Interviewer: The target is Core-binding (CB) domain-containing protein, from Kiritimatiellales, possibly just one domain of it.

Target sequence: MAKEHVKRKMSGKEQVFWGKYAEKLAKYGVSGRNAEWHVRRAQEFVYGLDGLKLNAVSSAYLDSYLDVLGRTPGFKVWQLRQVIYALRILFLEMTELDWPAAYDWKKGSGRLIRHFGIQLPWQAVF

Starting antibody Fv: VH: QVQLVQSGAEVKKPGSSVKVSCKASGGDFSRHRVSWVRQAPGQGLEWMGGIIPLVDITNYAQKFQGRVTITADESTSTAYMELSSLRSEDTAVYYCARRDPDDDPSMTGLSVWGQGTLVTVSS VL: AIRMTQSPSSVSASVGDRVTITCRASQGVVIFFAWYQQKPGRAPKLLISTGNKRPSGVPSRFSGGGSGRGFTLTISSLQLEDFATYYCQQSLGLFSTFGQGTKVEIK

Folding the sequences together gives this model.
Amino acid sequence: MAKEHVKRKMSGKEQVFWGKYAEKLAKYGVSGRNAEWHVRRAQEFVYGLDGLKLNAVSSAYLDSYLDVLGRTPGFKVWQLRQVIYALRILFLEMTELDWPAAYDWKKGSGRLIRHFGIQLPWQAVF
Amino acid sequence: QVQLVQSGAEVKKPGSSVKVSCKASGGDFSRHRVSWVRQAPGQGLEWMGGIIPLVDITNYAQKFQGRVTITADESTSTAYMELSSLRSEDTAVYYCARRDPDDDPSMTGLSVWGQGTLVTVSS
Amino acid sequence: AIRMTQSPSSVSASVGDRVTITCRASQGVVIFFAWYQQKPGRAPKLLISTGNKRPSGVPSRFSGGGSGRGFTLTISSLQLEDFATYYCQQSLGLFSTFGQGTKVEIK
């Protein structure tokens, strides 16, 4: 009910965009409830830009966004990992930007270690 | 023209709750964050949290986590902020604010503010 | 959370004076930044947006400076209507923080 109501309020372009994103998630093996959470994380980022266009986002903005989340009390390791995965797919598959291909997505792994004080296997991040 | 109109002043007892409404007109309600900011007498501005109505995504400042609930009703273009377990320190003017959707997309910041709602918490 | 520290807390000045207010973030690199003016009994008014942009209708005597973690608001020639309290703000997607404010008073 609520999800159907929200979908009907989205523009045709928005529905196409998020539909394509969901298809890309499936390509990366992300499905079901996990895919719903990835979409939510990507939407938090995109609609949180508050008028700034996604193709205008810098790597410095992304660095700051992840730093804030990693320092947020109550924000758990799995949530930050989920954000990193969701945003990597968003930037690589849904933007025309060049910098995402060269971005150090493993740097988010260092944020997890620094903020939570635990050693994580590097493969667990990606 | 984008406008935010808030509900009227309230006098509350300690331990009770208050719910302030913020009705938007003249622009896209659903896609832009509605922020809540309070100001105690003689004090500065304090960001409390916000909501993105289209996707029902909320975020709260740590200080208010557990006591504040921010909601939105898209059918009436109205956001709400509810603050529970009120104390005398919660006496403040409560504002809702957002960007003007007609502004240049690169123009960030809270360009549209409600008139403010005074909440007085006293015995 | 990022703390935004303004200085000075207050300044006494005369009409025609040049006034500079600073704001510094405790950590990180601030991406979205704004300055607000507030007069007693009124809601804040946006003066300067990200990129030190001035909204339509804000006088050119108001200018912003800085980037990263250190920012300034300059009033090049203070007018009578500029006696007010000024706040900085950072925003990053989900969260926001205001500075504690700077009161500009008549000397």
């Amino acid at each position: 009910m609520a999800k159907e109501h929200v979908k009907r309020k989205m523009s045709g372009k928005e529905q196409v965009f998020w539909g394509k994103y969901a298809e890309k998630l499936a390509k990366y093996g992300v499905s079901g409830r996990n895919a719903e959470w990835h979409v939510r994380r990507a939407q938090e980022f995109v609609y949180g830009l508050d008028g700034l266009k996604l193709n205008a986002v810098s790597s410095a903005y992304l660095d700051s966004y992840l730093d804030v989340l990693g320092r947020t009390p109550g924000f758990k390791v799995w949530q930050l990992r989920q954000v990193i995965y969701a945003l990597r797919i968003l930037f690589l598959e849904m933007t025309e930007l060049d910098w995402p291909a060269a971005y150090d997505w493993k740097k988010g792994s260092g944020r997890l270690i620094r903020h939570f004080g635990i050693q994580l296997p590097w493969q667990a991040v990606f | 023209q984008v406008q935010l109109v808030q509900s009227g002043a309230e006098v509350k007892k300690p331990g009770s709750s208050v719910k302030v409404s913020c009705k938007a007109s003249g622009g896209d309600f659903s896609r832009h964050r509605v922020s809540w900011v309070r100001q105690a007498p003689g004090q500065g501005l304090e960001w409390m949290g916000g909501i993105i109505p289209l996707v029902d995504i909320t975020n709260y400042a740590q200080k208010f986590q557990g006591r504040v609930t921010i909601t939105a009703d898209e059918s009436t273009s109205t956001a709400y902020m509810e603050l529970s377990s009120l104390r005398s320190e919660d006496t403040a003017v409560y504002y809702c604010a957002r960007r003007d959707p007609d502004d240049d997309p690169s123009m960030t910041g809270l360009s549209v503010w409600g008139q403010g709602t005074l909440v007085t918490v006293s015995s | 959370a990022i703390r935004m520290t303004q200085s000075p807390s207050s300044v006494s000045a005369s009409v025609g004076d040049r006034v500079t207010i600073t704001c510094r973030a405790s950590q990180g690199v601030v991406i979205f930044f704004a300055w607000y003016q507030q007069k007693p009994g009124r809601a804040p008014k946006l003066l300067i947006s990200t990129g030190n942009k001035r909204p339509s209708g804000v006088p050119s005597r108001f200018s912003g400076g800085g980037s990263g973690r250190g920012f300034t608001l300059t009033i090049s020639s203070l007018q009578l209507e500029d006696f007010a309290t000024y706040y900085c703000q950072q925003s990053l997607g989900l969260f926001s923080t205001f500075g504690q404010g700077t009161k500009v008073e008549i000397k």

Designer: All structures and effects here are computed, with outcomes drawn from comparing predicted interfaces rather than from measurement.

Interviewer: With each chain numbered sequentially, H: and L: marking the binder's heavy and light chains, and target residues unprefixed, how does H:P105A/L:L92I/L:F95L look for binding?

Designer: Unremarkable, with predicted binding about the same, so the starting design remains the baseline. In CDR-L3, isoleucine at L:92 covers the same helical patch as leucine: Y61, S64, Y65 and V68. L:L95 only grazes V68 and T72, where phenylalanine rested firmly. In CDR-H3, H:A105 gives up a faint touch on G51 and L52, while H:M107 gains contact with G51.

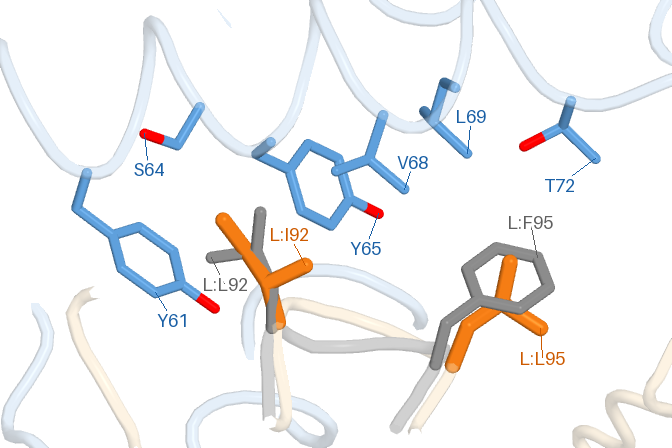
L:L92I and L:F95L near Y61, Y65, V68 and T72, with old side chains gray, new ones orange and target residues blue. Here and below, any dashes link polar atoms that lie close in one sampled model; some don't hold up in repeat predictions, and the text doesn't count them.

Interviewer: If L:V29Q/L:L92W/L:L94R were adopted, would it be worth keeping?

Designer: No, predicted binding declines. L:R94 adds a salt bridge to E44 and reaches L69, but L:W92 loses Y61 and Y65. CDR-L1 position L:29 loses its backbone hydrogen bond to S64, and H:H32 its bond to D50. The losses seem to outweigh the new charge pair, though no single replacement can be blamed.

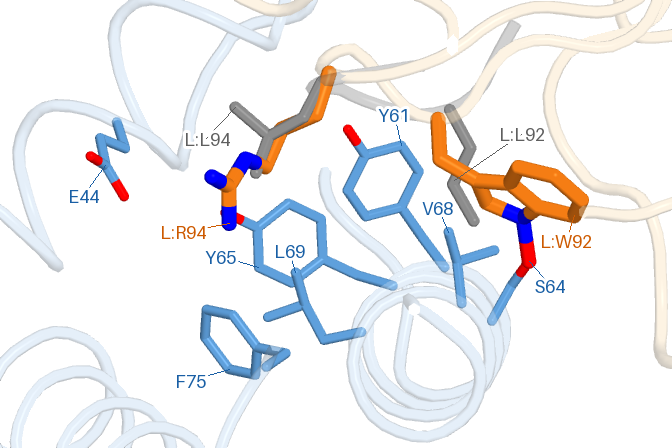
L:L92W and L:L94R beside E44, Y61, Y65 and V68.

Interviewer: True or false: L:L94V makes the antibody a weaker binder.

Designer: False; modelled binding barely shifts. Leucine lies against Y65 and the shorter valine hardly reaches it, which suggests this CDR-L3 contact contributes little.

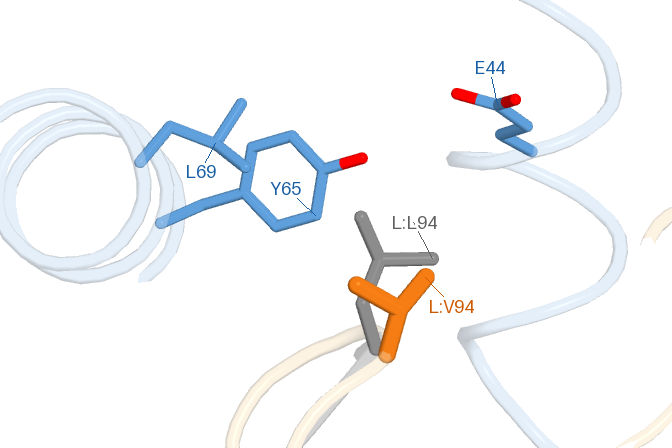
L:L94V near E44, Y65 and L69.

Interviewer: H:L54R: good idea or bad idea for binding?

Designer: Bad idea; predicted affinity drops. This CDR-H2 leucine nestles against K9, M10 and Y47. Arginine keeps the first two, hydrogen-bonds to the K9 backbone and forms a salt bridge with E14, but it leaves Y47. Those exposed polar contacts may be a poor trade for nonpolar contact with the ring.

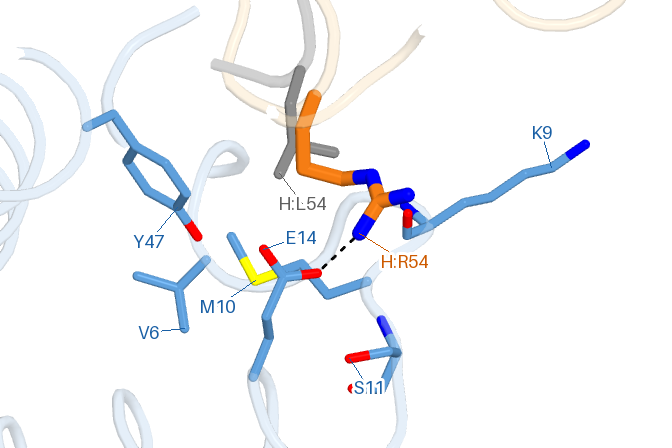
H:L54R among K9, M10, E14 and Y47.

Interviewer: What happens to binding in the L:F95Y variant?

Designer: It is expected to stay put. Tyrosine rests its ring on V68 and T72 just as phenylalanine does, and the hydroxyl finds no new partner. The baseline is unchanged.

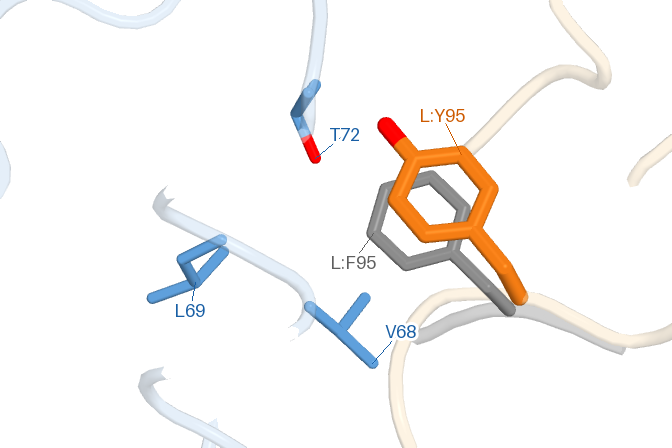
L:F95Y beside V68, L69 and T72.

Interviewer: Which direction does affinity move with H:L54K?

Designer: Downward, in the prediction. Leucine's contacts with K9, M10 and Y47 give way to a lysine whose placement is too uncertain to interpret. As with arginine, a long, charged side chain seems ill suited to this partly nonpolar spot.

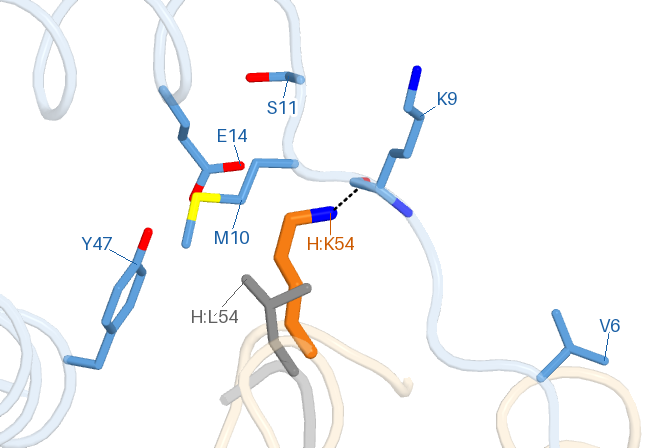
H:L54K near K9, M10, E14 and Y47.

Interviewer: How does H:T108G look?

Designer: Promising: predicted binding improves, and this becomes the baseline. Neither threonine nor glycine at this CDR-H3 position holds a steady contact with the target, so the effect looks indirect. H:R33 in CDR-H1 now presses against D50 and forms a salt bridge with it, while H:R99 stops packing there. H:P105 also settles onto G51. Glycine's backbone freedom may let CDR-H3 fit better around this target loop.

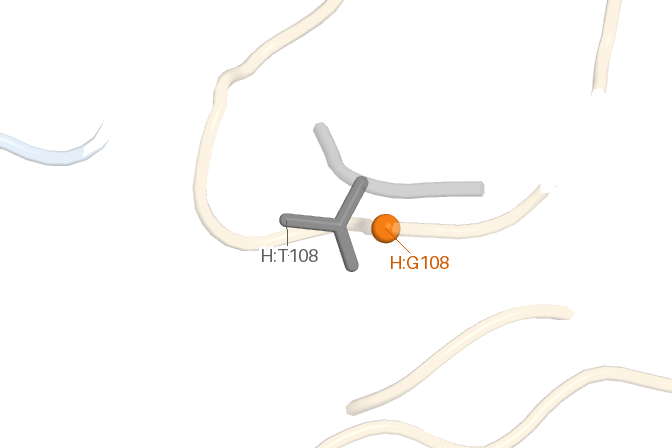
H:T108G, with no target residue close enough to be drawn.

Interviewer: Would H:I57P be worth keeping on that baseline?

Designer: No, computed binding falls sharply. The CDR-H2 isoleucine lies across Q43 and E44 on a target helix, whereas proline retains only E44. L:Q27 also loses its packing against R71. Proline restricts the backbone and lacks an amide hydrogen, so it may distort the loop as well as shorten the side chain's reach.

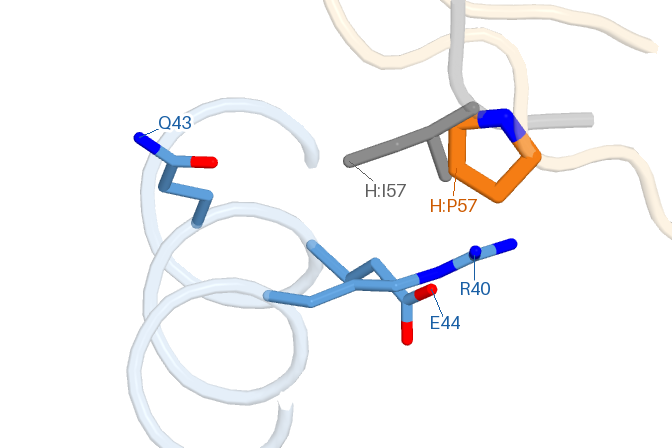
H:I57P next to R40, Q43 and E44.

Interviewer: True or false: H:D56Y weakens binding.

Designer: False; the prediction hardly moves, and the baseline stands. Aspartate and tyrosine both merely brush R40, so this CDR-H2 position appears peripheral. Elsewhere, L:F95 picks up L69 and H:L54 lets go of M10.

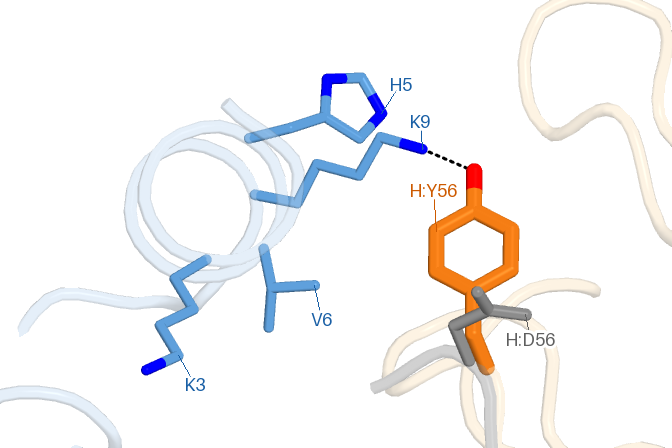
H:D56Y with K3, H5, V6 and K9.

Interviewer: Is H:L54Y a good idea or a bad one?

Designer: A bad one; modelled binding drops. Tyrosine touches K9, M10 and Y47 just as leucine does, so the contacts don't explain the decline. Taken with arginine and lysine, it suggests that the site prefers a compact aliphatic side chain.

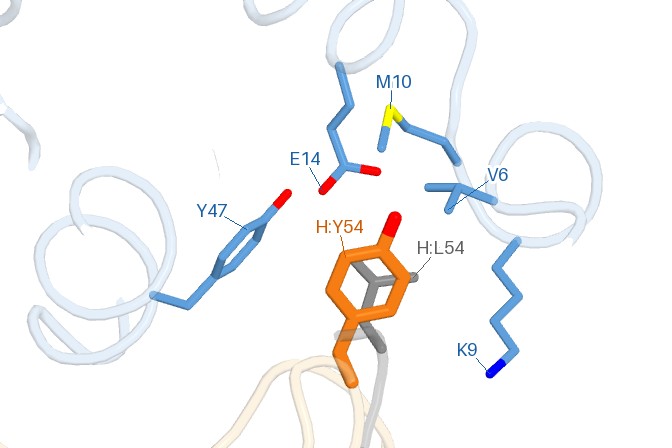
H:L54Y against K9, M10 and Y47.

Interviewer: What happens to binding with L:L92P?

Designer: It is predicted to go down. Leucine sits snugly on Y61, S64 and Y65, while proline only skims Y61, Y65 and V68. H:R33 also loses its hold on D50, salt bridge included. H:R99 gains packing on D50 and L:L94 on Y65, apparently without making up the loss. L:92 probably needs leucine's or isoleucine's shape to cover the two tyrosines.

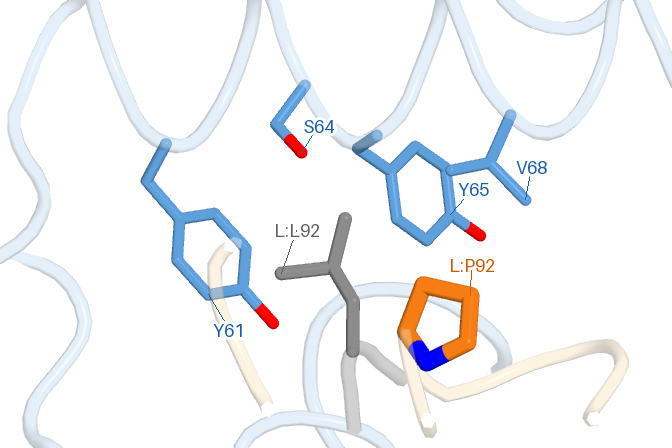
L:L92P facing Y61, S64, Y65 and V68.

Interviewer: Which way does affinity move with H:V55L?

Designer: Upward, by the prediction, so it joins H:T108G in the baseline. Valine at this CDR-H2 position touches only Y47. Leucine keeps that contact, extends to V6, M10 and Q43, and makes a backbone hydrogen bond to R40. Its neighbor H:L54 gives up M10. The extra carbon plausibly lets leucine fill a largely nonpolar space between the target's N-terminal segment and the Y47 helix.

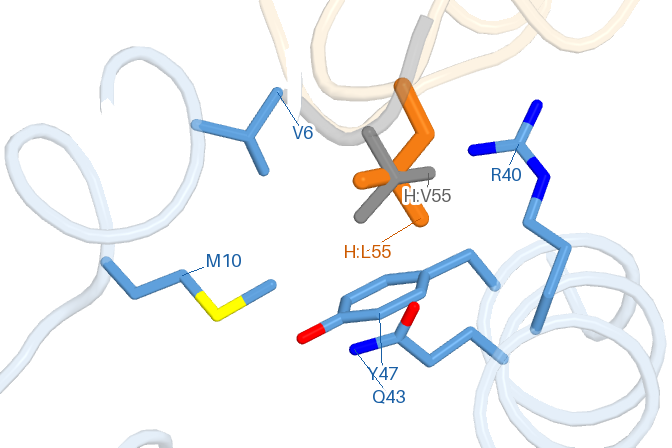
H:V55L among V6, M10, R40, Q43 and Y47.

Interviewer: How does L:I31N/L:F32W/L:F95V look?

Designer: Very poor; predicted binding deteriorates steeply. In CDR-L1, L:I31 covers A60, Y61 and S64, but the polar asparagine makes no lasting contact. L:W32 touches L52 instead of Y61, and L:V95 keeps V68 but loses L69. H:R99 loses its hydrogen bond and salt bridge to D50, and H:P105 leaves G51. There are gains, with H:R33 and H:I52 reaching G48 and L:L94 reaching Y65. Uncovering Y61 is a plausible cause, but the replacements' effects can't be separated.

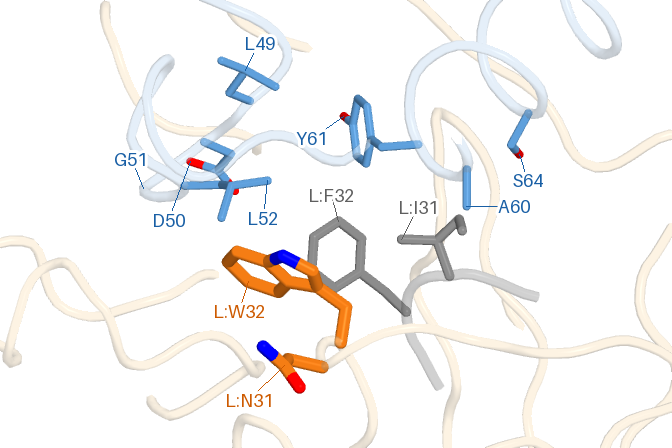
L:F32W and L:I31N near L52, A60, Y61 and S64.

Interviewer: If H:L54I/H:M107P/H:G109A were adopted, would it be worth keeping?

Designer: Yes, predicted binding improves, making this the new baseline. H:I54 keeps leucine's contact with Y47, and H:I57 now joins it there. In CDR-H3, H:P107 rests on L52, where methionine had no stable contact, while H:109 stays clear of the target as either glycine or alanine. Around D50, H:G108 gains a backbone hydrogen bond, H:R99 trades its hydrogen bond and salt bridge for packing, and H:R33 loses packing but keeps its salt bridge. Proline and alanine may stiffen the loop in a useful shape, though the credit belongs to the set.

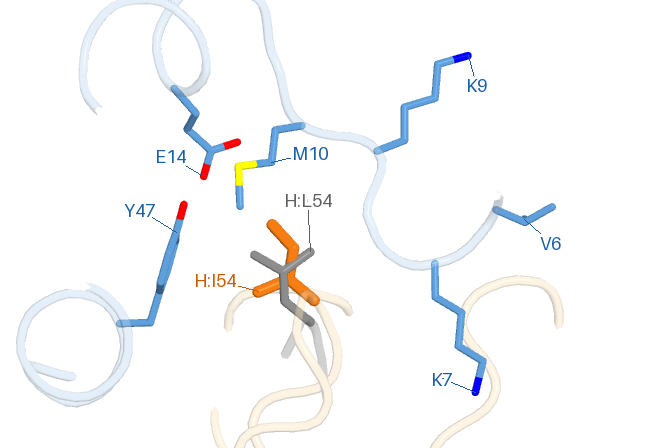
H:L54I near K9, M10 and Y47.

Interviewer: Which design is best overall?

Designer: That one, carrying H:L54I/H:V55L/H:M107P/H:T108G/H:G109A with the light chain unchanged. It is predicted to bind far better than the start, and its interface is modelled with confidence.

Final sequence: VH: QVQLVQSGAEVKKPGSSVKVSCKASGGDFSRHRVSWVRQAPGQGLEWMGGIIPILDITNYAQKFQGRVTITADESTSTAYMELSSLRSEDTAVYYCARRDPDDDPSPGALSVWGQGTLVTVSS VL: AIRMTQSPSSVSASVGDRVTITCRASQGVVIFFAWYQQKPGRAPKLLISTGNKRPSGVPSRFSGGGSGRGFTLTISSLQLEDFATYYCQQSLGLFSTFGQGTKVEIK

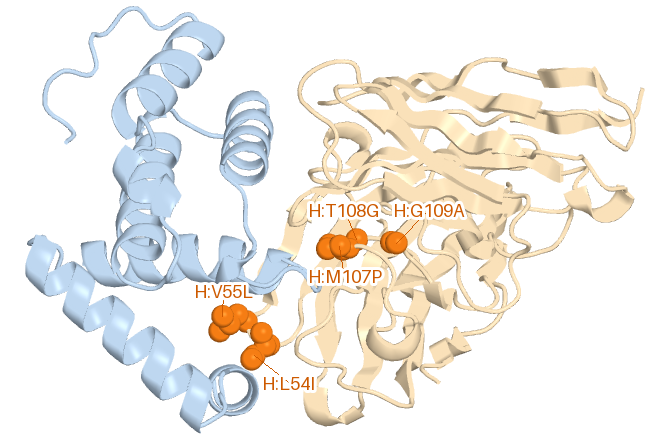
The whole final complex, with the target pale blue, the binder pale orange and side chains that differ from the start as orange spheres.

Interviewer: What does this target want from a binder?

Designer: The predictions favor aliphatic side chains around Y47, supplied by H:I52, H:I54, H:L55 and H:I57, with leucine at H:55 also reaching M10 and Q43. At the D50 loop, they favor a positive partner for the aspartate, H:R33, and a CDR-H3 with glycine at H:108 that can lie close, as it does with H:P107 on L52. H:R31 supplies another salt bridge, to E14.

The helix bearing Y61 and Y65 appears to want nonpolar cover from L:I31, L:F32 and leucine or isoleucine at L:92, alongside backbone hydrogen bonds from L:V29 to S64 and L:G93 to Y61. H:56, L:94 and L:95 each tolerate some change.

The predictions argue against charged or bulky residues at H:54, proline at H:57 or L:92, and combinations that uncover Y61. They also warn against giving up nonpolar contact for a new salt bridge, a trade that accompanies weaker modelled binding at both E14 and E44.